# Mutating a minibinder against an archaeal Roadblock/LAMTOR2 protein

The surface covered by this binder had two parts: an exposed beta strand, whose backbone was available for hydrogen bonding, and a neighbouring helix lined with nonpolar and polar side chains. It belonged to a Roadblock/LAMTOR2 domain-containing protein from Archaea. All structures and binding outcomes described here came from computational prediction, and none was measured.

Target sequence: MLKSLLADIVAQDDVYGAAIIDQSGFAIEANPQGPGLEKMAANVTMLLIETQRLNAQNSHTETDAKQNENQTTLTLLAERGNILLFPLANNCNLLIHTSHGTNLGKIRNHAQKLSPRISALL

The starting minibinder, 69 residues long: SEKVIELKLKIEIENDKKTETFDKVRLLYKDGRTYLVLEKSSDGGVQTPYIPIVDPENFLSLFPPKEKN

Computed backbone of the complex, before any changes:
Amino acid sequence: MLKSLLADIVAQDDVYGAAIIDQSGFAIEANPQGPGLEKMAANVTMLLIETQRLNAQNSHTETDAKQNENQTTLTLLAERGNILLFPLANNCNLLIHTSHGTNLGKIRNHAQKLSPRISALL
Amino acid sequence: SEKVIELKLKIEIENDKKTETFDKVRLLYKDGRTYLVLEKSSDGGVQTPYIPIVDPENFLSLFPPKEKN
Repeated sequence: MLKSLLADIVAQDDVYGAAIIDQSGFAIEANPQGPGLEKMAANVTMLLIETQRLNAQNSHTETDAKQNENQTTLTLLAERGNILLFPLANNCNLLIHTSHGTNLGKIRNHAQKLSPRISALL
Repeated sequence: SEKVIELKLKIEIENDKKTETFDKVRLLYKDGRTYLVLEKSSDGGVQTPYIPIVDPENFLSLFPPKEKN
């Protein structure tokens, strides 16, 4: 089930890979499987956690901090490709690795459409 | 005892209230550990605290250093 949803994402033009990542940065599922996406997931999740911590420190209330943690998306833009991280249920995240020149709006729209289906399986 | 490499990388962080963009991203090697330091030019060069990096070689393979020409 999760594997077929990831396959749909990776079938898009300009998508190199996708993974579902738990709150600790471990890949629950990845396409393609292997250490590349797993290492990518660990580094990018650490970055997300630390940036969420910074936003919490700047918040005036606990409610704002919790909402920022649950709703944060992260985009890394680079010559060798882009990495996008989208929130899912249970503090999991969807990671999508794309070519540099991809249409990010299209990728984001597809991820938003699939997120509830992925989250229902977590 | 400190080595700094600037990366060709822009990082965007978005939530319901705000999109933040960090256009200066540096990899810092210090005391046998590796960190990222993010900086926003729009906020007068405000830097984040050091963000630990688990596998700097994997990170560099994805986000190569800026070339100076």

In the starting model, binder residues Lys10, Glu12 and Glu14 paired backbone to backbone with target residues Leu77, Thr75 and Thr73. A loop and short helix later in the binder lay across the target's Met40, Asn43 and Leu47. Each variant was made from the best design at the time, called the current lead, and compared with it.

1. The first variant had proline in place of Glu67, a loop residue near the binder's C terminus with no steady target contact. The mutation was predicted to be neutral. Proline made no lasting contact either, which probably explains why removing a charge and stiffening the backbone mattered so little. The starting design remained the current lead.

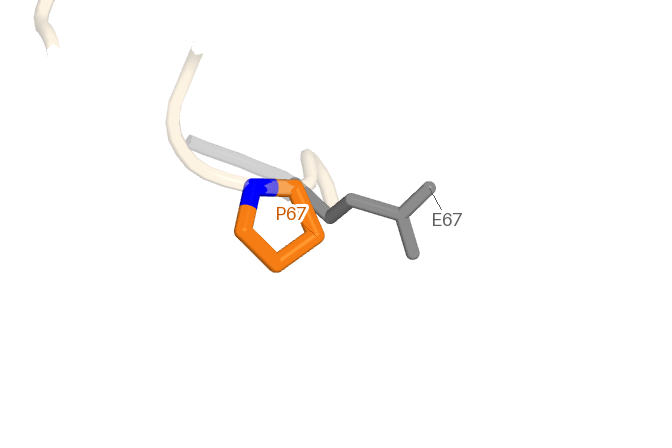
Proline (orange) in place of the binder's Glu67 (gray), with no target residue, blue in other close-ups, near enough to be drawn. The close-ups each come from a single predicted structure, whose polar contacts are dashed; the discussion ignores those that don't recur across predictions.

2. Threonine went in place of Glu14, whose backbone hydrogen-bonded to the target's Thr73. The predicted effect was neutral, and the mutation was not kept. Threonine preserved the pairing, as might be expected of a residue well suited to strands. Nearby, the binder's Glu12 and Asn15 gained contacts with the target's Leu77 and Thr72, respectively, without evident benefit.

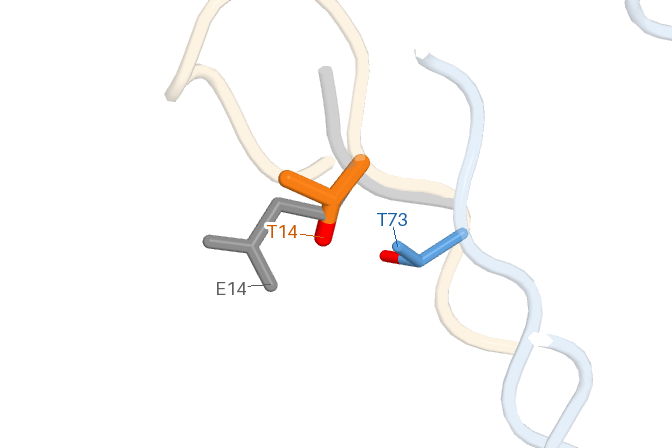
Threonine in place of Glu14, beside the target's Thr73.

3. This variant combined histidine in place of Leu9, histidine in place of Phe59 and valine in place of Phe63. On the target, the leucine had touched Leu76, the first phenylalanine Asn43, and the second Leu76, Ala78 and Ile83. Together they were predicted to be strongly deleterious, and the binder could no longer be placed reliably. Loss of hydrophobic packing was a likely cause, though no single mutation could be blamed.

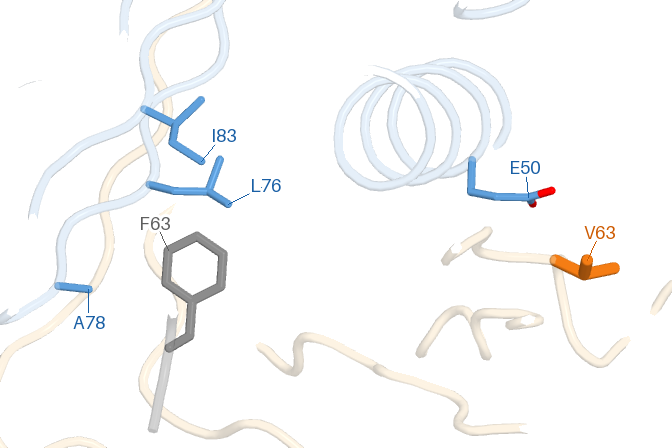
Valine in place of Phe63, with the variant laid onto the earlier design's pose near the target's Leu76, Ala78 and Ile83.

4. Next came glutamine in place of Leu62, glutamate in place of Phe63 and lysine in place of Pro64. The original stretch had covered the target's Met40, Leu76, Ala78, Ile83 and Arg80. The set was predicted to be deleterious. Glutamine only grazed the target's Arg80, and the other two new residues found no steady partner. Polar and charged side chains were probably a poor match for this largely nonpolar patch.

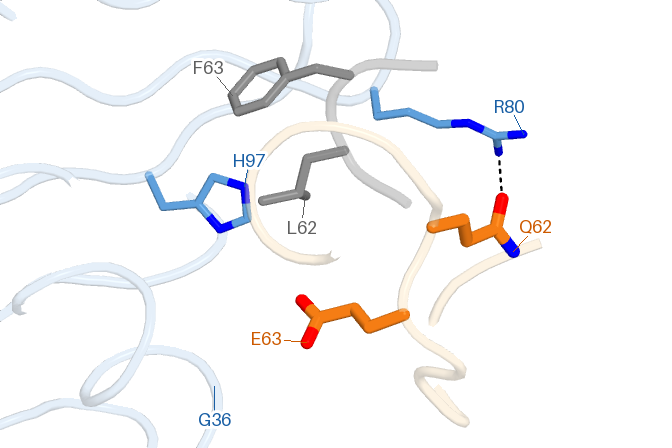
Glutamine in place of Leu62 and glutamate in place of Phe63, with the old binder laid onto the new pose near the target's Gly36, Arg80 and His97.

5. Threonine was tried in place of Asn15, a strand residue that lightly brushed the target's Asn55, Asn68, Gln71 and Thr72. The prediction was neutral. Threonine still skimmed the last two, suggesting that one marginal contact had been traded for another. The binder's Pro52 also came away from the target's Glu50 at no apparent cost.

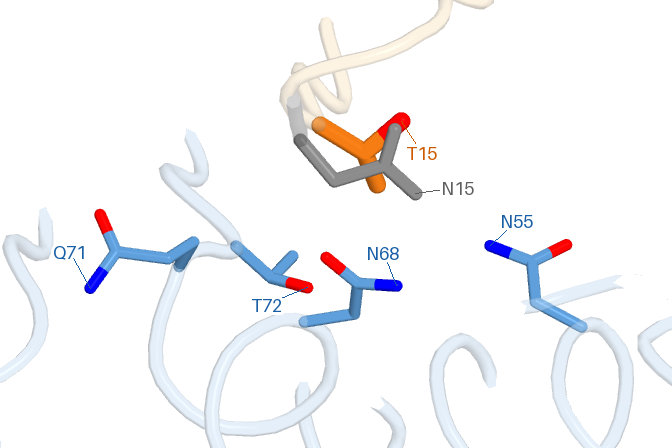
Threonine in place of Asn15, near the target's Asn55, Asn68, Gln71 and Thr72.

6. Glutamine in place of Asn15 and tyrosine in place of Asp16, both at the fringe of the interface, accompanied histidine in place of Phe59, which had rested on the target's Asn43. This combination was predicted to be deleterious. Tyrosine settled against the target's Gln71 and histidine still met Asn43, so the contacts offered no clear explanation. Histidine's greater polarity may have hurt, but it was never tested alone.

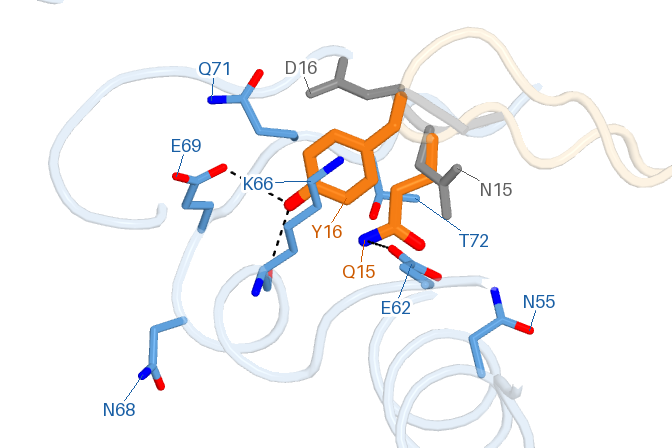
Tyrosine in place of Asp16 and glutamine in place of Asn15, with target residues including Asn55, Gln71 and Thr72.

7. The binder received tryptophan in place of Ile11, which reached from the pairing strand to the target's Leu47. This single mutation was predicted to be strongly deleterious. Tryptophan touched more of the target, adding Leu74 and Leu76, but the binder's Ile13, Pro49 and Pro52 lost their respective contacts with the target's Leu74, Leu54 and Glu50. The large ring probably forced a poorer fit, which new contacts elsewhere did not offset.

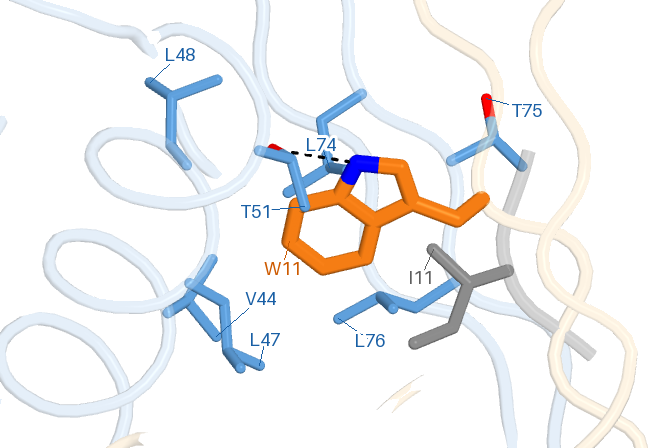
Tryptophan in place of Ile11, among target residues including Leu47, Leu74 and Leu76.

8. Arginine went in place of Tyr50, a binder loop residue with no stable contact on the target. The change was predicted to be neutral and was not carried forward. Arginine also stayed clear of the target, so the position seemed free to take very different chemistry.

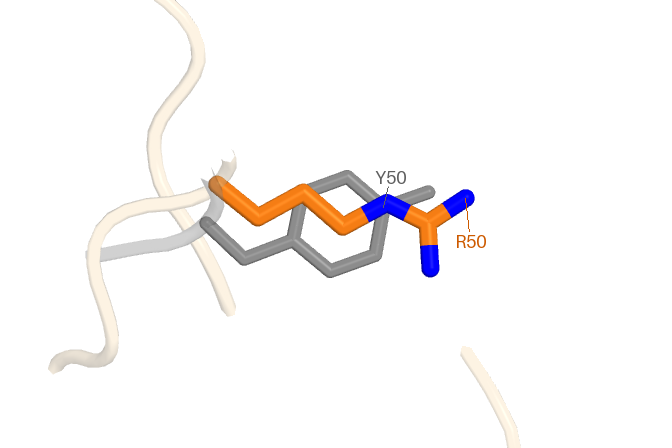
Arginine in place of Tyr50, with no target residue close enough to show.

9. Tryptophan in place of Ile11 returned, now with arginine in place of Glu14 and valine in place of Pro52. The old residues had contacted the target's Leu47, Thr73 and Glu50, in that order. The predicted effect was strongly deleterious. Again tryptophan reached the target's Leu74 while the binder's Ile13 lost it. Arginine brought a positive charge near the target's Arg108, and valine made no steady contact. Either may have hurt, but tryptophan alone had already been enough for a large setback.

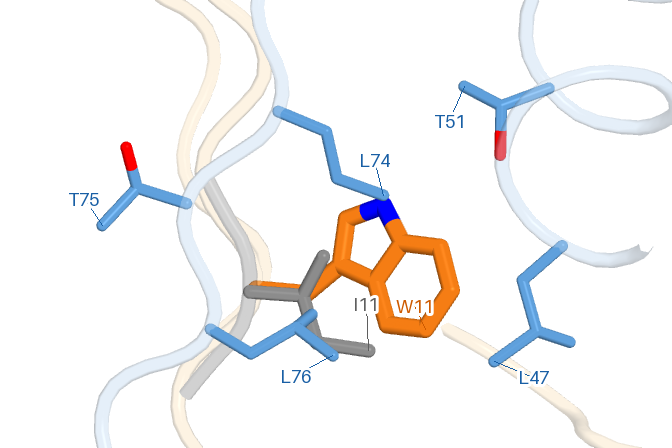
Tryptophan in place of Ile11, with the target's Leu47, Thr51, Leu74, Thr75 and Leu76.

10. Another variant put tryptophan in place of Lys10, which both paired with the backbone of the target's Leu77 and leaned against that residue. This was predicted to be neutral. Both interactions survived. Side chains alternate between the faces of a strand, so binder position 10 probably had room for a ring that position 11 could not comfortably hold.

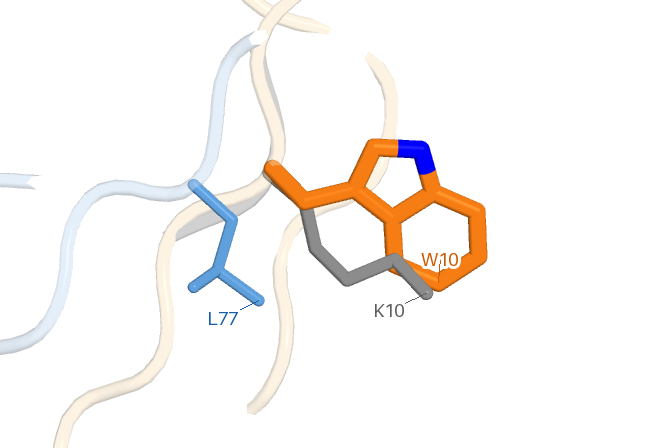
Tryptophan in place of Lys10, next to the target's Leu77.

11. Glycine in place of Lys8, lysine in place of Leu9 and tyrosine in place of Glu14 were tested together. The originals had supplied a salt bridge to the target's Glu79, packing against its Leu76 and a backbone bond to its Thr73. The trio was predicted to be strongly deleterious, and no trustworthy bound arrangement emerged. Removing the salt bridge and putting a charge against a leucine were both plausible causes. Variant 3, which also could not be placed, had likewise lost the binder's Leu9.

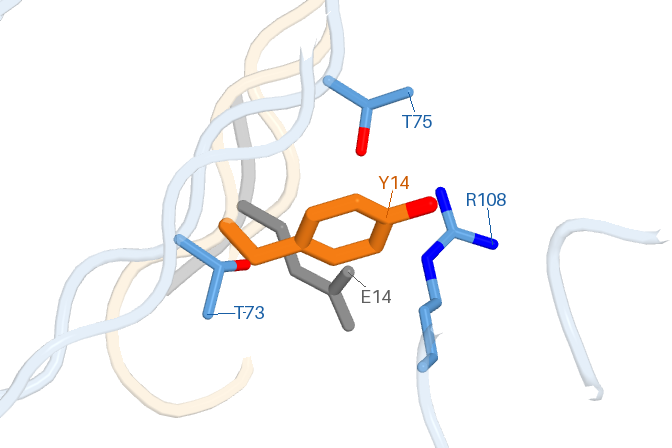
Tyrosine in place of Glu14, with the target's Thr73, Thr75 and Arg108.

12. This variant had arginine in place of Glu12, asparagine in place of Ile51 and glycine in place of Ser61. On the target, the glutamate had formed a salt bridge with Arg108, the isoleucine had covered Leu47 and Glu50, and the serine's backbone had bonded to Arg80. The result was predicted to be deleterious. Arginine kept the strand pairing but faced the target's Arg108 with a like charge, while asparagine lost Leu47 and glycine hardly reached Arg80. Repulsion and lost contacts may both have contributed.

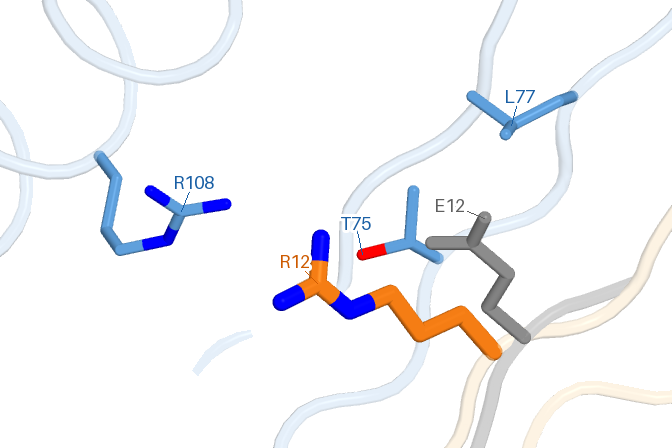
Arginine in place of Glu12, near the target's Thr75, Leu77 and Arg108.

13. Tyrosine was placed in the binder's helix in place of Leu62, which had rested on the target's Met40. The mutation was predicted to be strongly beneficial, and this variant became the current lead. Tyrosine kept that contact, extended to the target's Gly36, Ile83 and His97, and hydrogen-bonded to the Gly36 backbone. Its ring apparently filled space that leucine had left open, while its hydroxyl could satisfy a polar group at the rim. The binder's Asn58 also gained a bond to that glycine.

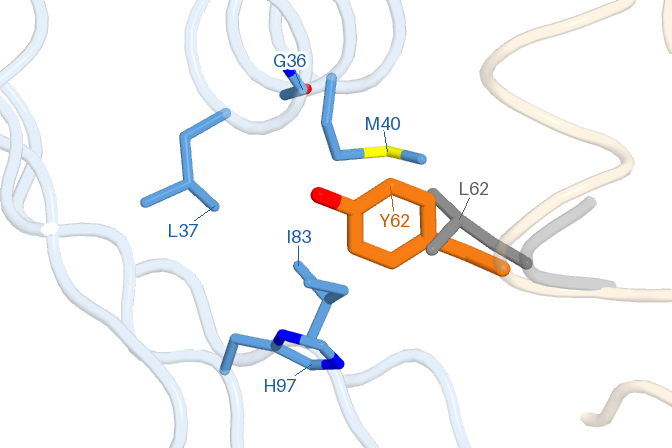
Tyrosine in place of Leu62, among the target's Gly36, Leu37, Met40, Ile83 and His97.

14. The new lead received leucine in place of Glu14, leucine in place of Phe59 and methionine in place of Tyr62. The glutamate had paired with the target's Thr73, the phenylalanine by now covered its Met40, Asn43 and Leu76, and the tyrosine occupied the site just described. A strongly deleterious effect was predicted. Strand pairing held, but the binder's Leu59 touched only the target's Asn43, and methionine reached only Met40 and Asn43, with no bond to Gly36. Losing both aromatic rings probably left the patch underfilled.

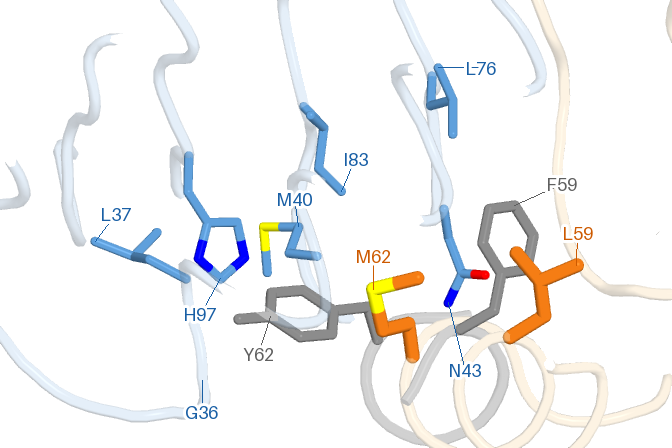
Methionine in place of Tyr62 and leucine in place of Phe59, with target residues including Gly36, Met40, Asn43 and Leu76.

15. Three loop mutations followed: arginine in place of Lys17, leucine in place of Pro52 and proline in place of Asp55. In the current lead, the lysine bonded to the target's Thr61 and the proline lay on its Met46, while the aspartate made a salt bridge to its Lys39 and a backbone bond to its Asn43. The variant was predicted to be deleterious. All these interactions faded or vanished. Proline has neither a charge nor a backbone NH, which could explain the losses at binder position 55, though its share of the outcome was unknown.

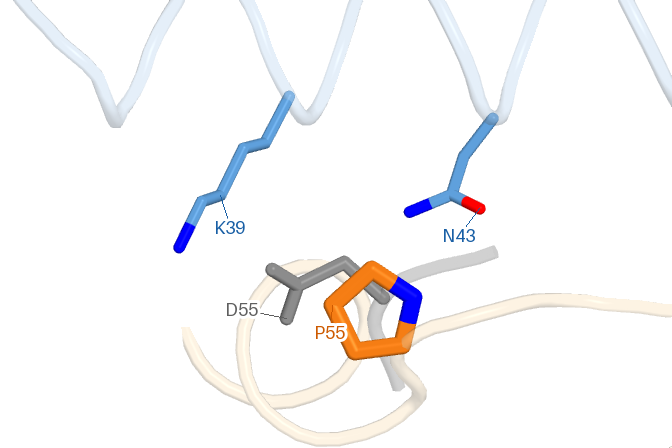
Proline in place of Asp55, beside the target's Lys39 and Asn43.

16. Threonine in place of Glu14 and arginine in place of Tyr50 reappeared, joined by proline in place of Val54. The valine had touched the target's Ala42 and made a backbone bond to its Asn43. This set was predicted to be beneficial, and all three mutations entered the current lead. Proline gave up that bond but nestled against the target's Ala42, Asn43 and Met46, and the binder's Asn15 engaged the target's Thr72. Proline may have helped by packing and by stiffening the loop, since the other two had been neutral in the starting design, but a joint effect could not be excluded.

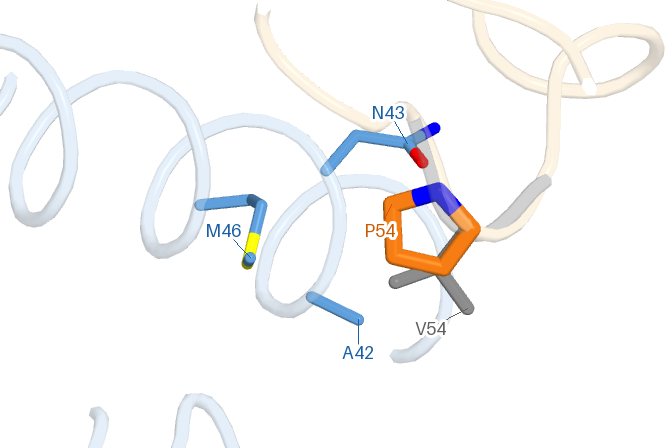
Proline in place of Val54, with the target's Ala42, Asn43 and Met46.

17. Valine went in place of Lys10, still paired with and lying against the target's Leu77. The prediction was neutral, leaving the current lead unchanged. Valine lost the packing but kept the hydrogen bond. Taken with the earlier tryptophan, this suggested that the position contributed mainly through its backbone.

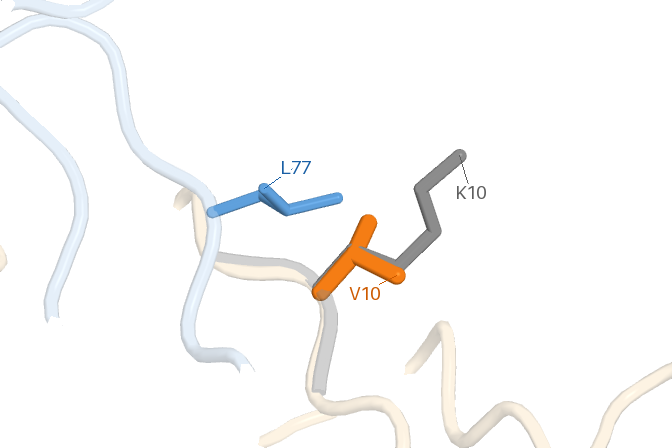
Valine in place of Lys10, next to the target's Leu77.

18. Glycine in place of Asp16 was combined with alanine in place of Ile51 and lysine in place of Ser61. On the target, the aspartate had grazed Gln67, the isoleucine had covered Met46, Leu47 and Glu50, and the serine's backbone had bonded to Arg80. These mutations were predicted to be neutral and were not kept. Lysine preserved the backbone bond, and alanine lost the target's Met46 but, unlike the earlier asparagine, retained Leu47. A small nonpolar side chain seemed sufficient in this combination.

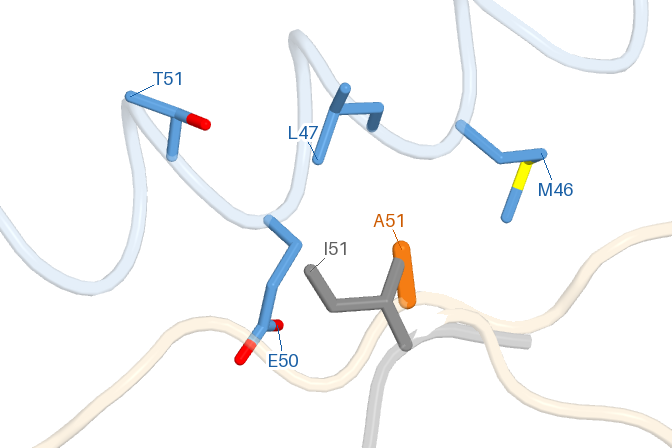
Alanine in place of Ile51, near the target's Met46, Leu47, Glu50 and Thr51.

The best design overall was variant 16, predicted to be a large improvement on the start. It carried threonine in place of Glu14, arginine in place of Tyr50, proline in place of Val54 and tyrosine in place of Leu62, and its interface was modelled with confidence.

Final sequence: SEKVIELKLKIEITNDKKTETFDKVRLLYKDGRTYLVLEKSSDGGVQTPRIPIPDPENFLSYFPPKEKN

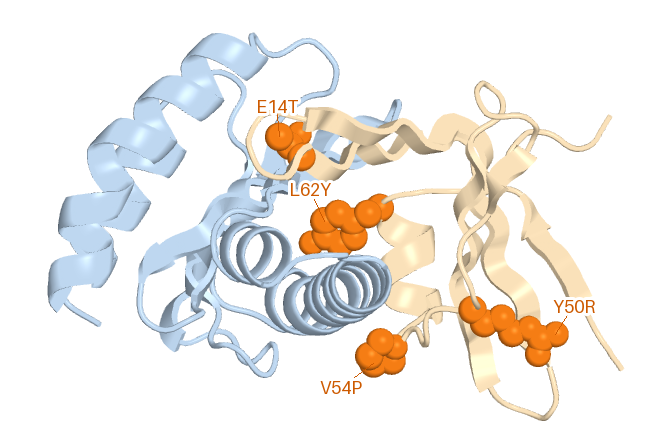
The whole final complex, with the target pale blue, the binder pale orange and the side chains that differ from the start as orange spheres.

Along the target's exposed strand, the predictions favored backbone pairing through binder positions 10, 12 and 14. Position 10 accepted varied side chains and position 14 accepted threonine. The binder's Leu9, Ile11 and Ile13 supplied medium-sized nonpolar packing, while its Lys8 and Glu12 complemented the charges of the target's Glu79 and Arg108.

Around the target's Met40, Leu76 and Ile83, the predictions favored aromatic residues at binder positions 59, 62 and 63. The clearest evidence was for tyrosine at 62, which combined packing with a hydrogen bond to the target's backbone. Over the target's helix, the preferred loop had a nonpolar residue at 51, proline at 54 and aspartate at 55.

The predictions argued against tryptophan's bulk at binder position 11, despite its extra contacts. Less directly, because those mutations came in groups, they also argued against polar replacements for the nonpolar contacts, loss of the aromatic rings, proline at 55 and positive charge facing the target's Arg108.